# Nanobody variants against the cell division protein ZapA

Target, ZapA from Pseudomonadota: MVELPIGKSLYKITCETSEKEKLLYLAAKLNKRVNELSLSLKNADEKTLLVIAALTLEEELEHNDISEQEDEEKLNEQDMYDAVSENMENIADTIEKLIVKIQNY

Starting nanobody, numbered sequentially rather than by an antibody scheme: QVQLQESGGGLVQPGGSLRLSCAASGSTLPILVMGWYRQAPGKQRELVAAITIDGYTEYADSVKGRFTISRDNAKNTVYLQMNSLKPEDTAVYYCTAFYEDRPYPYWGQGTQVTVSS

In silico complex, binder last:
Amino acid sequence: MVELPIGKSLYKITCETSEKEKLLYLAAKLNKRVNELSLSLKNADEKTLLVIAALTLEEELEHNDISEQEDEEKLNEQDMYDAVSENMENIADTIEKLIVKIQNY
Amino acid sequence: QVQLQESGGGLVQPGGSLRLSCAASGSTLPILVMGWYRQAPGKQRELVAAITIDGYTEYADSVKGRFTISRDNAKNTVYLQMNSLKPEDTAVYYCTAFYEDRPYPYWGQGTQVTVSS
């Protein structure tokens, strides 16, 4: 079990201990998006902020974010550009596995 | 080039205490999560504790109440205060750091902690 601070909430997710640090990292990145959105959309509830963040992420995946590709070249080998369709399945699988774990405790 | 430097390991009697430190250098990017793993001989590496840039902490159940993770963001340094040490805590302890710009952590070289009567 890990508690993920996102927005103003802690989200409890059932996970293996080996997954906790990676999930905290992913949550920290998502939280940054949520906090930025909350400054622009002060009346939006957290559910709406999360949906908008997810839609923004889907848009970035379709447009093959060149800025993220440059950052990932600095830290790892992953190339996000036109291989996005191949890498999107891996990213989507990771997200889906995490969603299933959230729903199952 | 990012480097993680652990220190503070050693030999200690059961019930004793140690404080581990790990300083990260080589990048100016924010470190979103820092953590400690351990690996005992013949066992798989396991997470001990993690702390986010905002100070939120997670612990393995086996160390809850005995170990305390903290960080100094100005020094890019994470600490692990280990109290009430048991022989089962004997392991090589590794520091980790997740920078904001990549999806996997950097690892330190490890520091030996031995708890022996």

All structures and effects described here came from computational prediction, not measurement, and may not reflect real binding.

## CDR1 and CDR2 contacts

The first step, V33T, was predicted to weaken binding. Binder V33, in CDR1, had rested against target E21, L24 and Y25, and with threonine the model could not place the binder reliably. The two side chains are similar in size, so the likely cause was a hydroxyl replacing a methyl group in a largely nonpolar contact. The starting design remained the current lead.

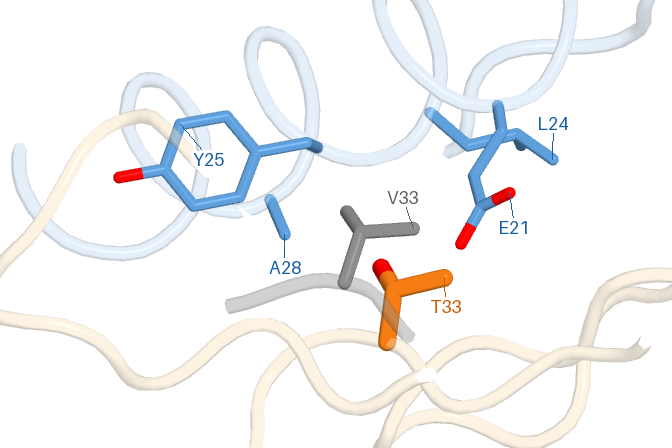
V33T near target E21, L24 and Y25, with the old side chain in gray, the new one in orange and target residues in blue. Dashes in these pictures mark polar contacts in a single prediction; the text counts only contacts that most of the models share.

After E58R, predicted binding was far worse than that of the current lead. Binder E58, in CDR2, had touched target V2 and L24 and hydrogen-bonded to the backbone of target E3. The variant had no dependable binding pose and was dropped. A long, positively charged side chain may have been unwelcome so close to target K20.

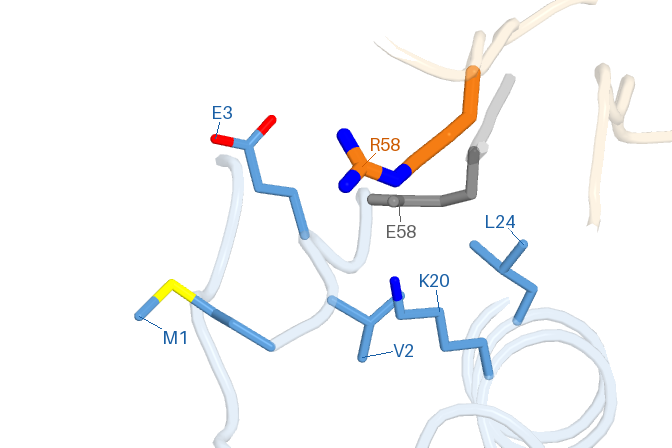
E58R with target V2, E3, K20 and L24.

With Y56F, predicted binding went up. The CDR2 tyrosine had lain against target E3, P5, L10 and L24, hydrogen-bonding to both the backbone and side chain of E3. Phenylalanine gave up those bonds but kept the packing, which suggested that the ring mattered more than the hydroxyl on this mostly hydrophobic patch. The variant became the current lead.

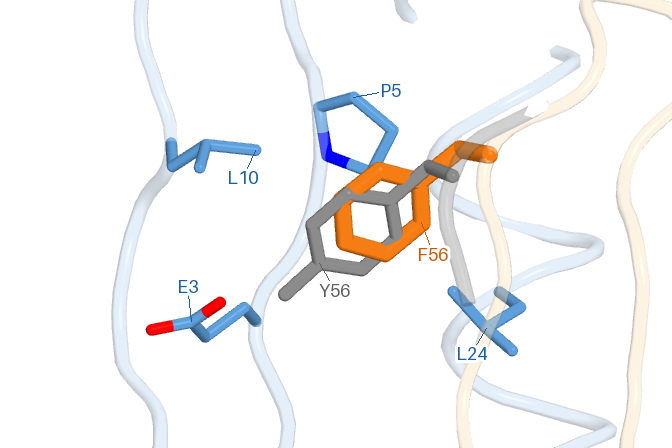
Y56F with target E3, P5, L10 and L24.

## CDR3 and the helical face of the target

F98N was expected to make binding much worse. The ring of binder F98, in CDR3, had covered target E21, K22 and Y25, and the asparagine variant could not be docked with any certainty. At this stage the interface may have depended on that ring's broad contact, and the change was not kept.

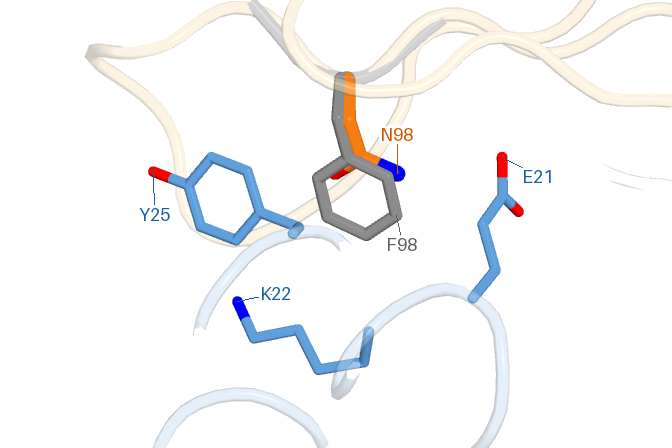
F98N, with the two designs superimposed, beside target E21, K22 and Y25.

With L29S, A50L and R102F together, modelled binding was better than that of the current lead. In CDR2, binder A50 had only grazed target E21 and L24, whereas leucine reached both and K20 as well. Binder position 29 made no consistent contact before or after, and position 102 kept its backbone hydrogen bond to target Y25. Elsewhere, binder L47 gained contact with target T17, and binder E58 formed a salt bridge with target K20. Better filling of the space at position 50 was a plausible explanation, although none of these changes was tested alone. All three were carried forward.

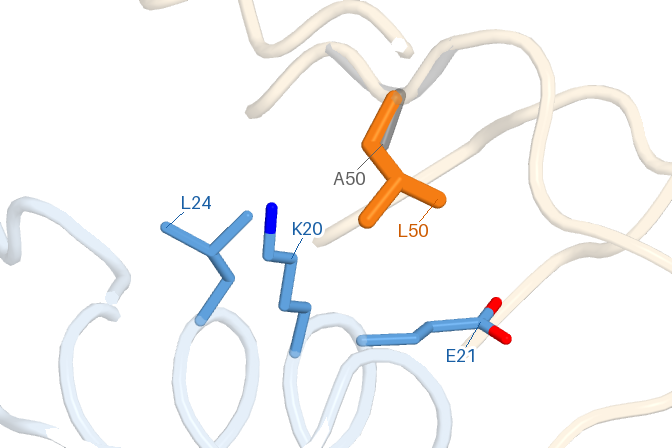
A50L, with the two designs superimposed, beside target K20, E21 and L24.

On introducing D101H, predicted binding fell sharply. Binder D101, in CDR3, had made no lasting contact with the target, yet the histidine variant had no well-defined pose. The contacts did not explain this result, and the aspartate was retained.

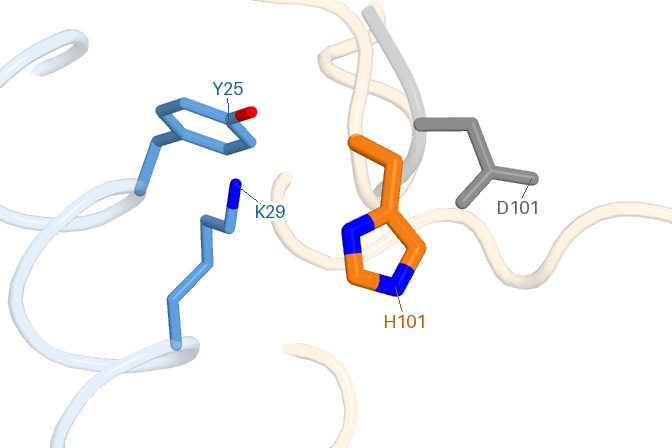
D101H, with the two designs superimposed, near target Y25 and K29.

F98N, now made in the current lead carrying L50 and F102, left predicted binding about the same. Asparagine lost the ring's contact with target K22, stayed against E21 and Y25, and added a hydrogen bond to E21. Binder Y99 also gained a backbone hydrogen bond to target Y25. The improved interface may have held the loop well enough for polar bonds to offset the missing ring. The current lead kept F98.

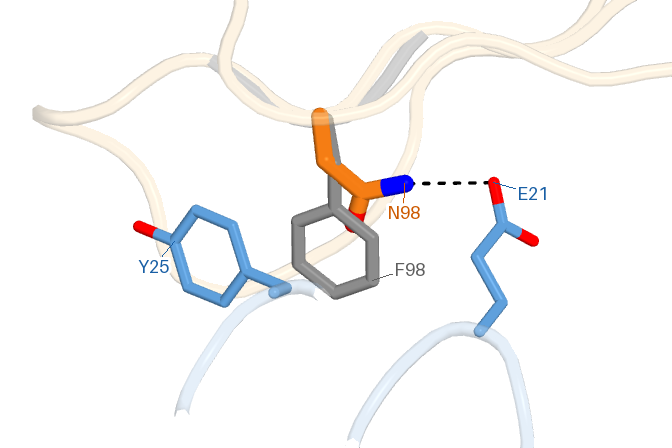
F98N, with the two designs superimposed, beside target E21 and Y25.

## The surface from target K20 to K29

After T52V and E58D, both in CDR2, expected binding was better than that of the current lead. Binder T52 had by then been only skimming target L24, and valine settled against it, a natural pairing of nonpolar groups. The shorter aspartate at binder position 58 kept the salt bridge to target K20 without the glutamate's packing against it. The backbone bond from binder Y99 to target Y25 also appeared. Both changes entered the current lead, their separate contributions unresolved.

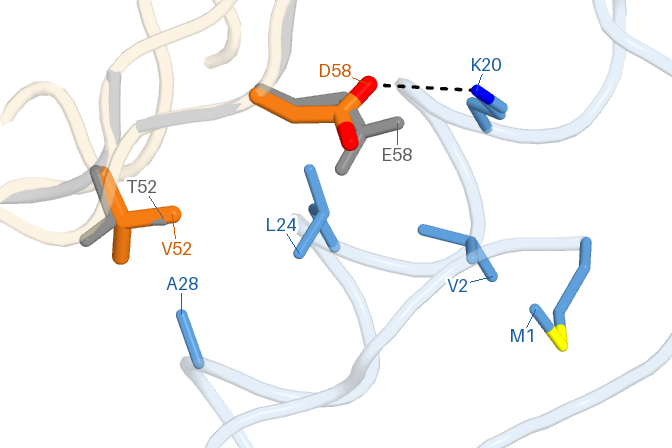
T52V and E58D with target V2, K20, L24 and A28.

With L32P and F98L, predicted binding dropped steeply. Binder L32, in CDR1, had lain across target Y25, A28 and K29, while F98 had covered target E21, K22 and Y25. No reliable complex emerged, and neither change was kept. Proline might have distorted CDR1, and leucine offered neither an aromatic face nor a hydrogen-bonding group, but either change could have been responsible.

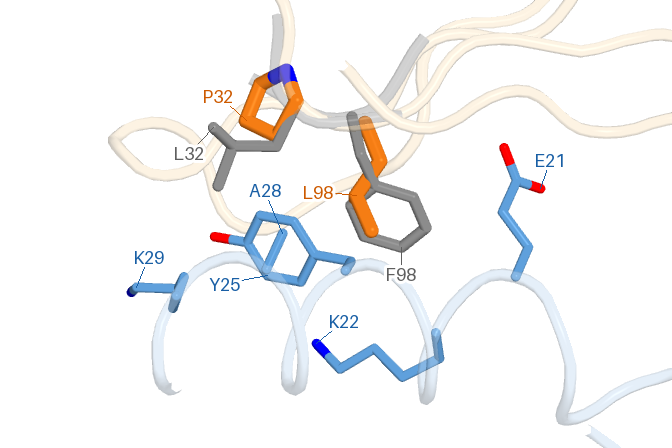
L32P and F98L, with the two designs superimposed, beside target E21, K22, Y25, A28 and K29.

V52F, A97G and F98I together were predicted to give much weaker binding. Binder V52 had contacted target L24, A97 had just brushed target E21, and F98 had spanned target E21, K22 and Y25. The variant's placement was uncertain, and it was discarded. Crowding at position 52, a looser CDR3 backbone and a poor fit of isoleucine were all possible causes.

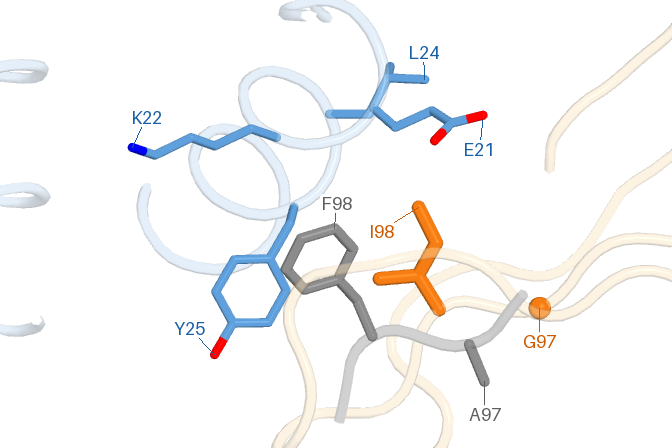
A97G and F98I with target E21, K22, L24 and Y25.

Modelled binding after L50Y was far below that of the current lead. Binder L50 had fitted against target K20, E21 and L24, and with tyrosine the model found no convincing arrangement. A space that accommodated alanine and leucine was probably too tight for a rigid phenol ring, so leucine stayed.

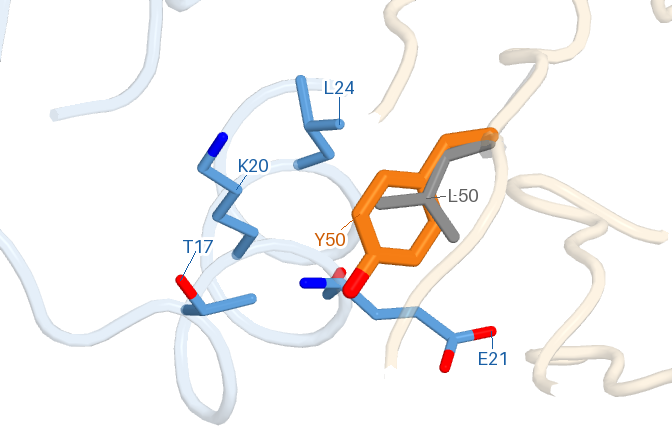
L50Y, with the two designs superimposed, beside target T17, K20, E21 and L24.

With L32Y, F98W and F102L, predicted binding went down considerably. All three binder positions kept their target partners, and W98 even added a hydrogen bond to target E21. However, binder P103 lost its backbone hydrogen bond to target K22. The larger rings may have displaced CDR3, though the contacts accounted poorly for so large a decline. The changes were set aside.

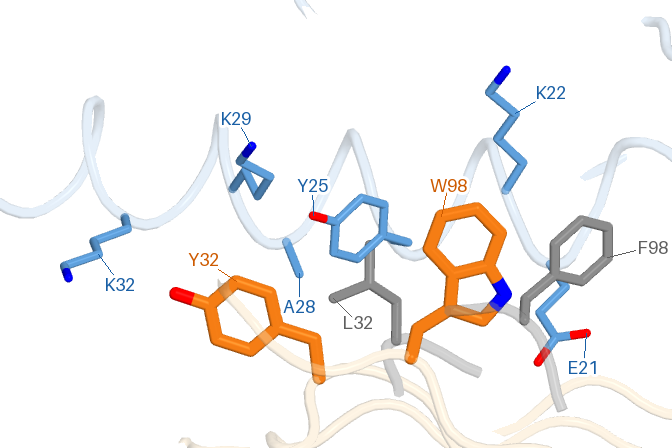
L32Y and F98W with target E21, K22, Y25, A28, K29 and K32.

F98N, this time alongside V52 and D58, was predicted to improve binding. Asparagine again gave up target K22, remained against E21 and Y25, and hydrogen-bonded to E21. The same change had thus been strongly unfavorable, neutral and favorable in successive backgrounds. The contacts did not explain the latest difference, but a small polar residue perhaps paid off only once CDR2 was well seated. This variant became the current lead.

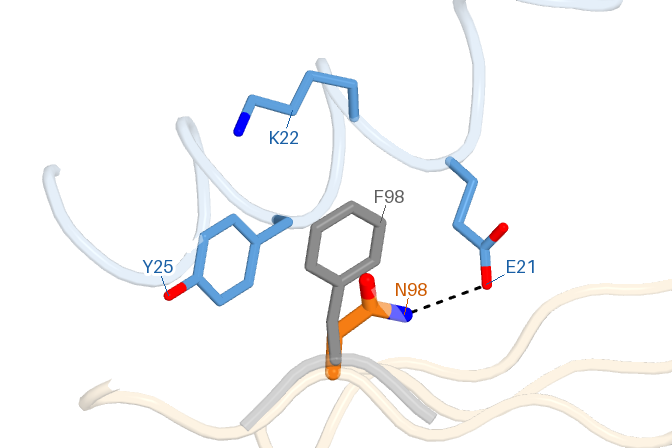
F98N with target E21, K22 and Y25.

## Charged contacts and the CDR1 edge

After D58R and P105R, expected binding was far poorer than that of the current lead. Binder D58 had formed the salt bridge to target K20, while binder P105, in CDR3, had made only glancing contact with target E21. The variant could not be positioned reliably and was dropped. Repulsion between arginine and target K20 would fit the earlier E58R result, although P105R may also have contributed.

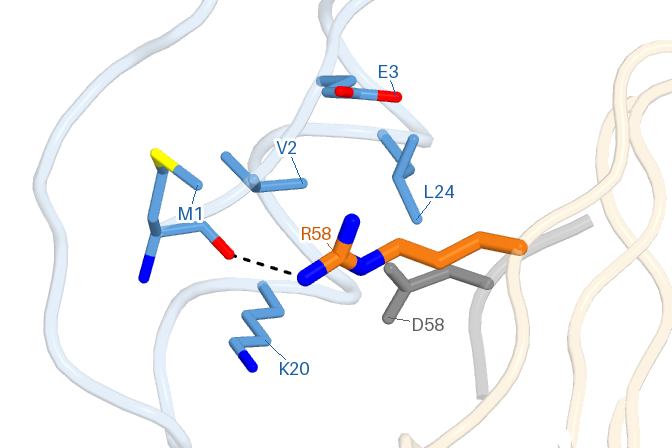
D58R with target V2, E3, K20 and L24.

With L32I, D58S and T96G, predicted binding declined markedly. Binder I32 touched target Y25 but no longer A28 or K29. Serine at position 58 lost the salt bridge to target K20, and glycine at position 96 lost the hydrogen bond to target E21. Binder V33, L47 and L50 also lost contact with target L24, T17 and K20, respectively. The interface appeared to loosen broadly, and none of the changes was kept.

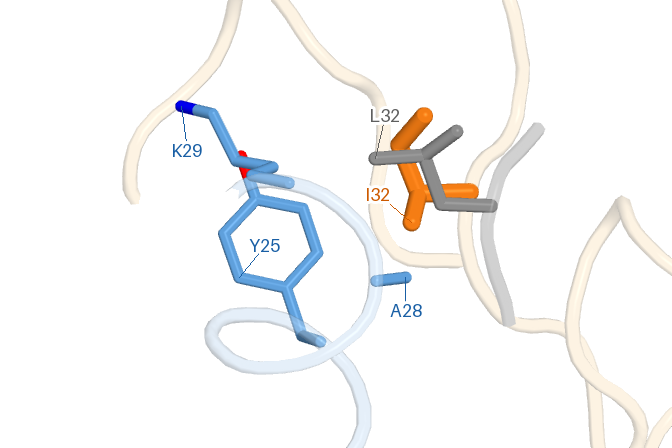
L32I with target Y25, A28 and K29.

L32I alone was also predicted to make binding much worse. Isoleucine again reached target Y25 but not A28 or K29, and binder Y37 and T96 both lost their hydrogen bonds to target E21. Branching closer to the backbone may have shortened the side chain's reach and shifted the binder. Since this change was enough for a large predicted loss, the previous step said little about D58S or T96G. Leucine was retained.

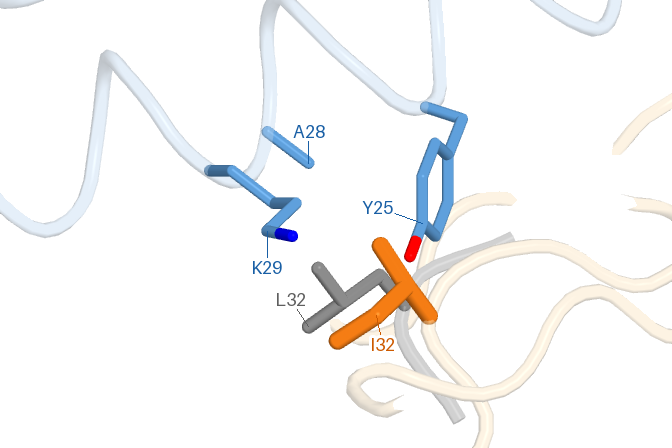
L32I alone with target Y25, A28 and K29.

## The resulting interface

The best design carried L29S, A50L, T52V, Y56F, E58D, F98N and R102F. Its interface was modelled with confidence, and it was predicted to bind far better than the starting nanobody.

Its sequence was: QVQLQESGGGLVQPGGSLRLSCAASGSTSPILVMGWYRQAPGKQRELVALIVIDGFTDYADSVKGRFTISRDNAKNTVYLQMNSLKPEDTAVYYCTANYEDFPYPYWGQGTQVTVSS

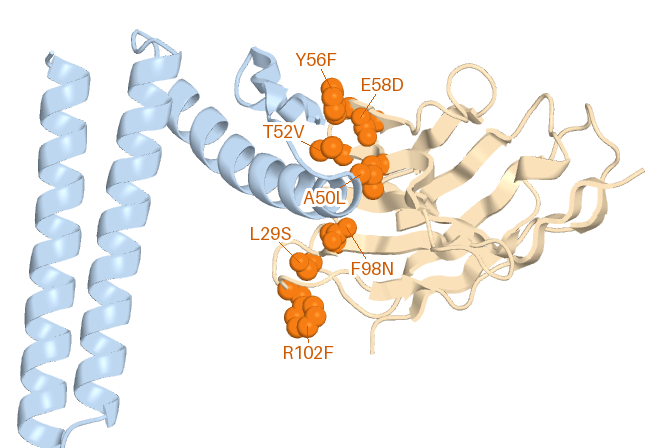
The whole final complex, with the target in pale blue, the binder in pale orange and side chains that differ from the start as orange spheres.

The predictions favored nonpolar side chains of well-matched size around target L24 and Y25: leucine at binder positions 32 and 50, valine at 33 and 52, and phenylalanine at 56, which also reached target P5 and L10. Charged target residues were met by polar partners. Target E21 took hydrogen bonds from binder Y37, T96 and N98, while target K20 and K32 paired with the acidic binder residues D58 and E100. Backbone hydrogen bonds tied CDR3 to target Y25 and K22. Asparagine at binder position 98 was preferred to phenylalanine only after the other changes were in place.

The predictions argued against threonine at binder position 33, isoleucine at 32, tyrosine at 50, arginine at 58 and histidine at 101. Proline or tyrosine at 32, phenylalanine at 52, and leucine, isoleucine or tryptophan at 98 appeared only in unfavorable combinations, so the case for avoiding them was less certain.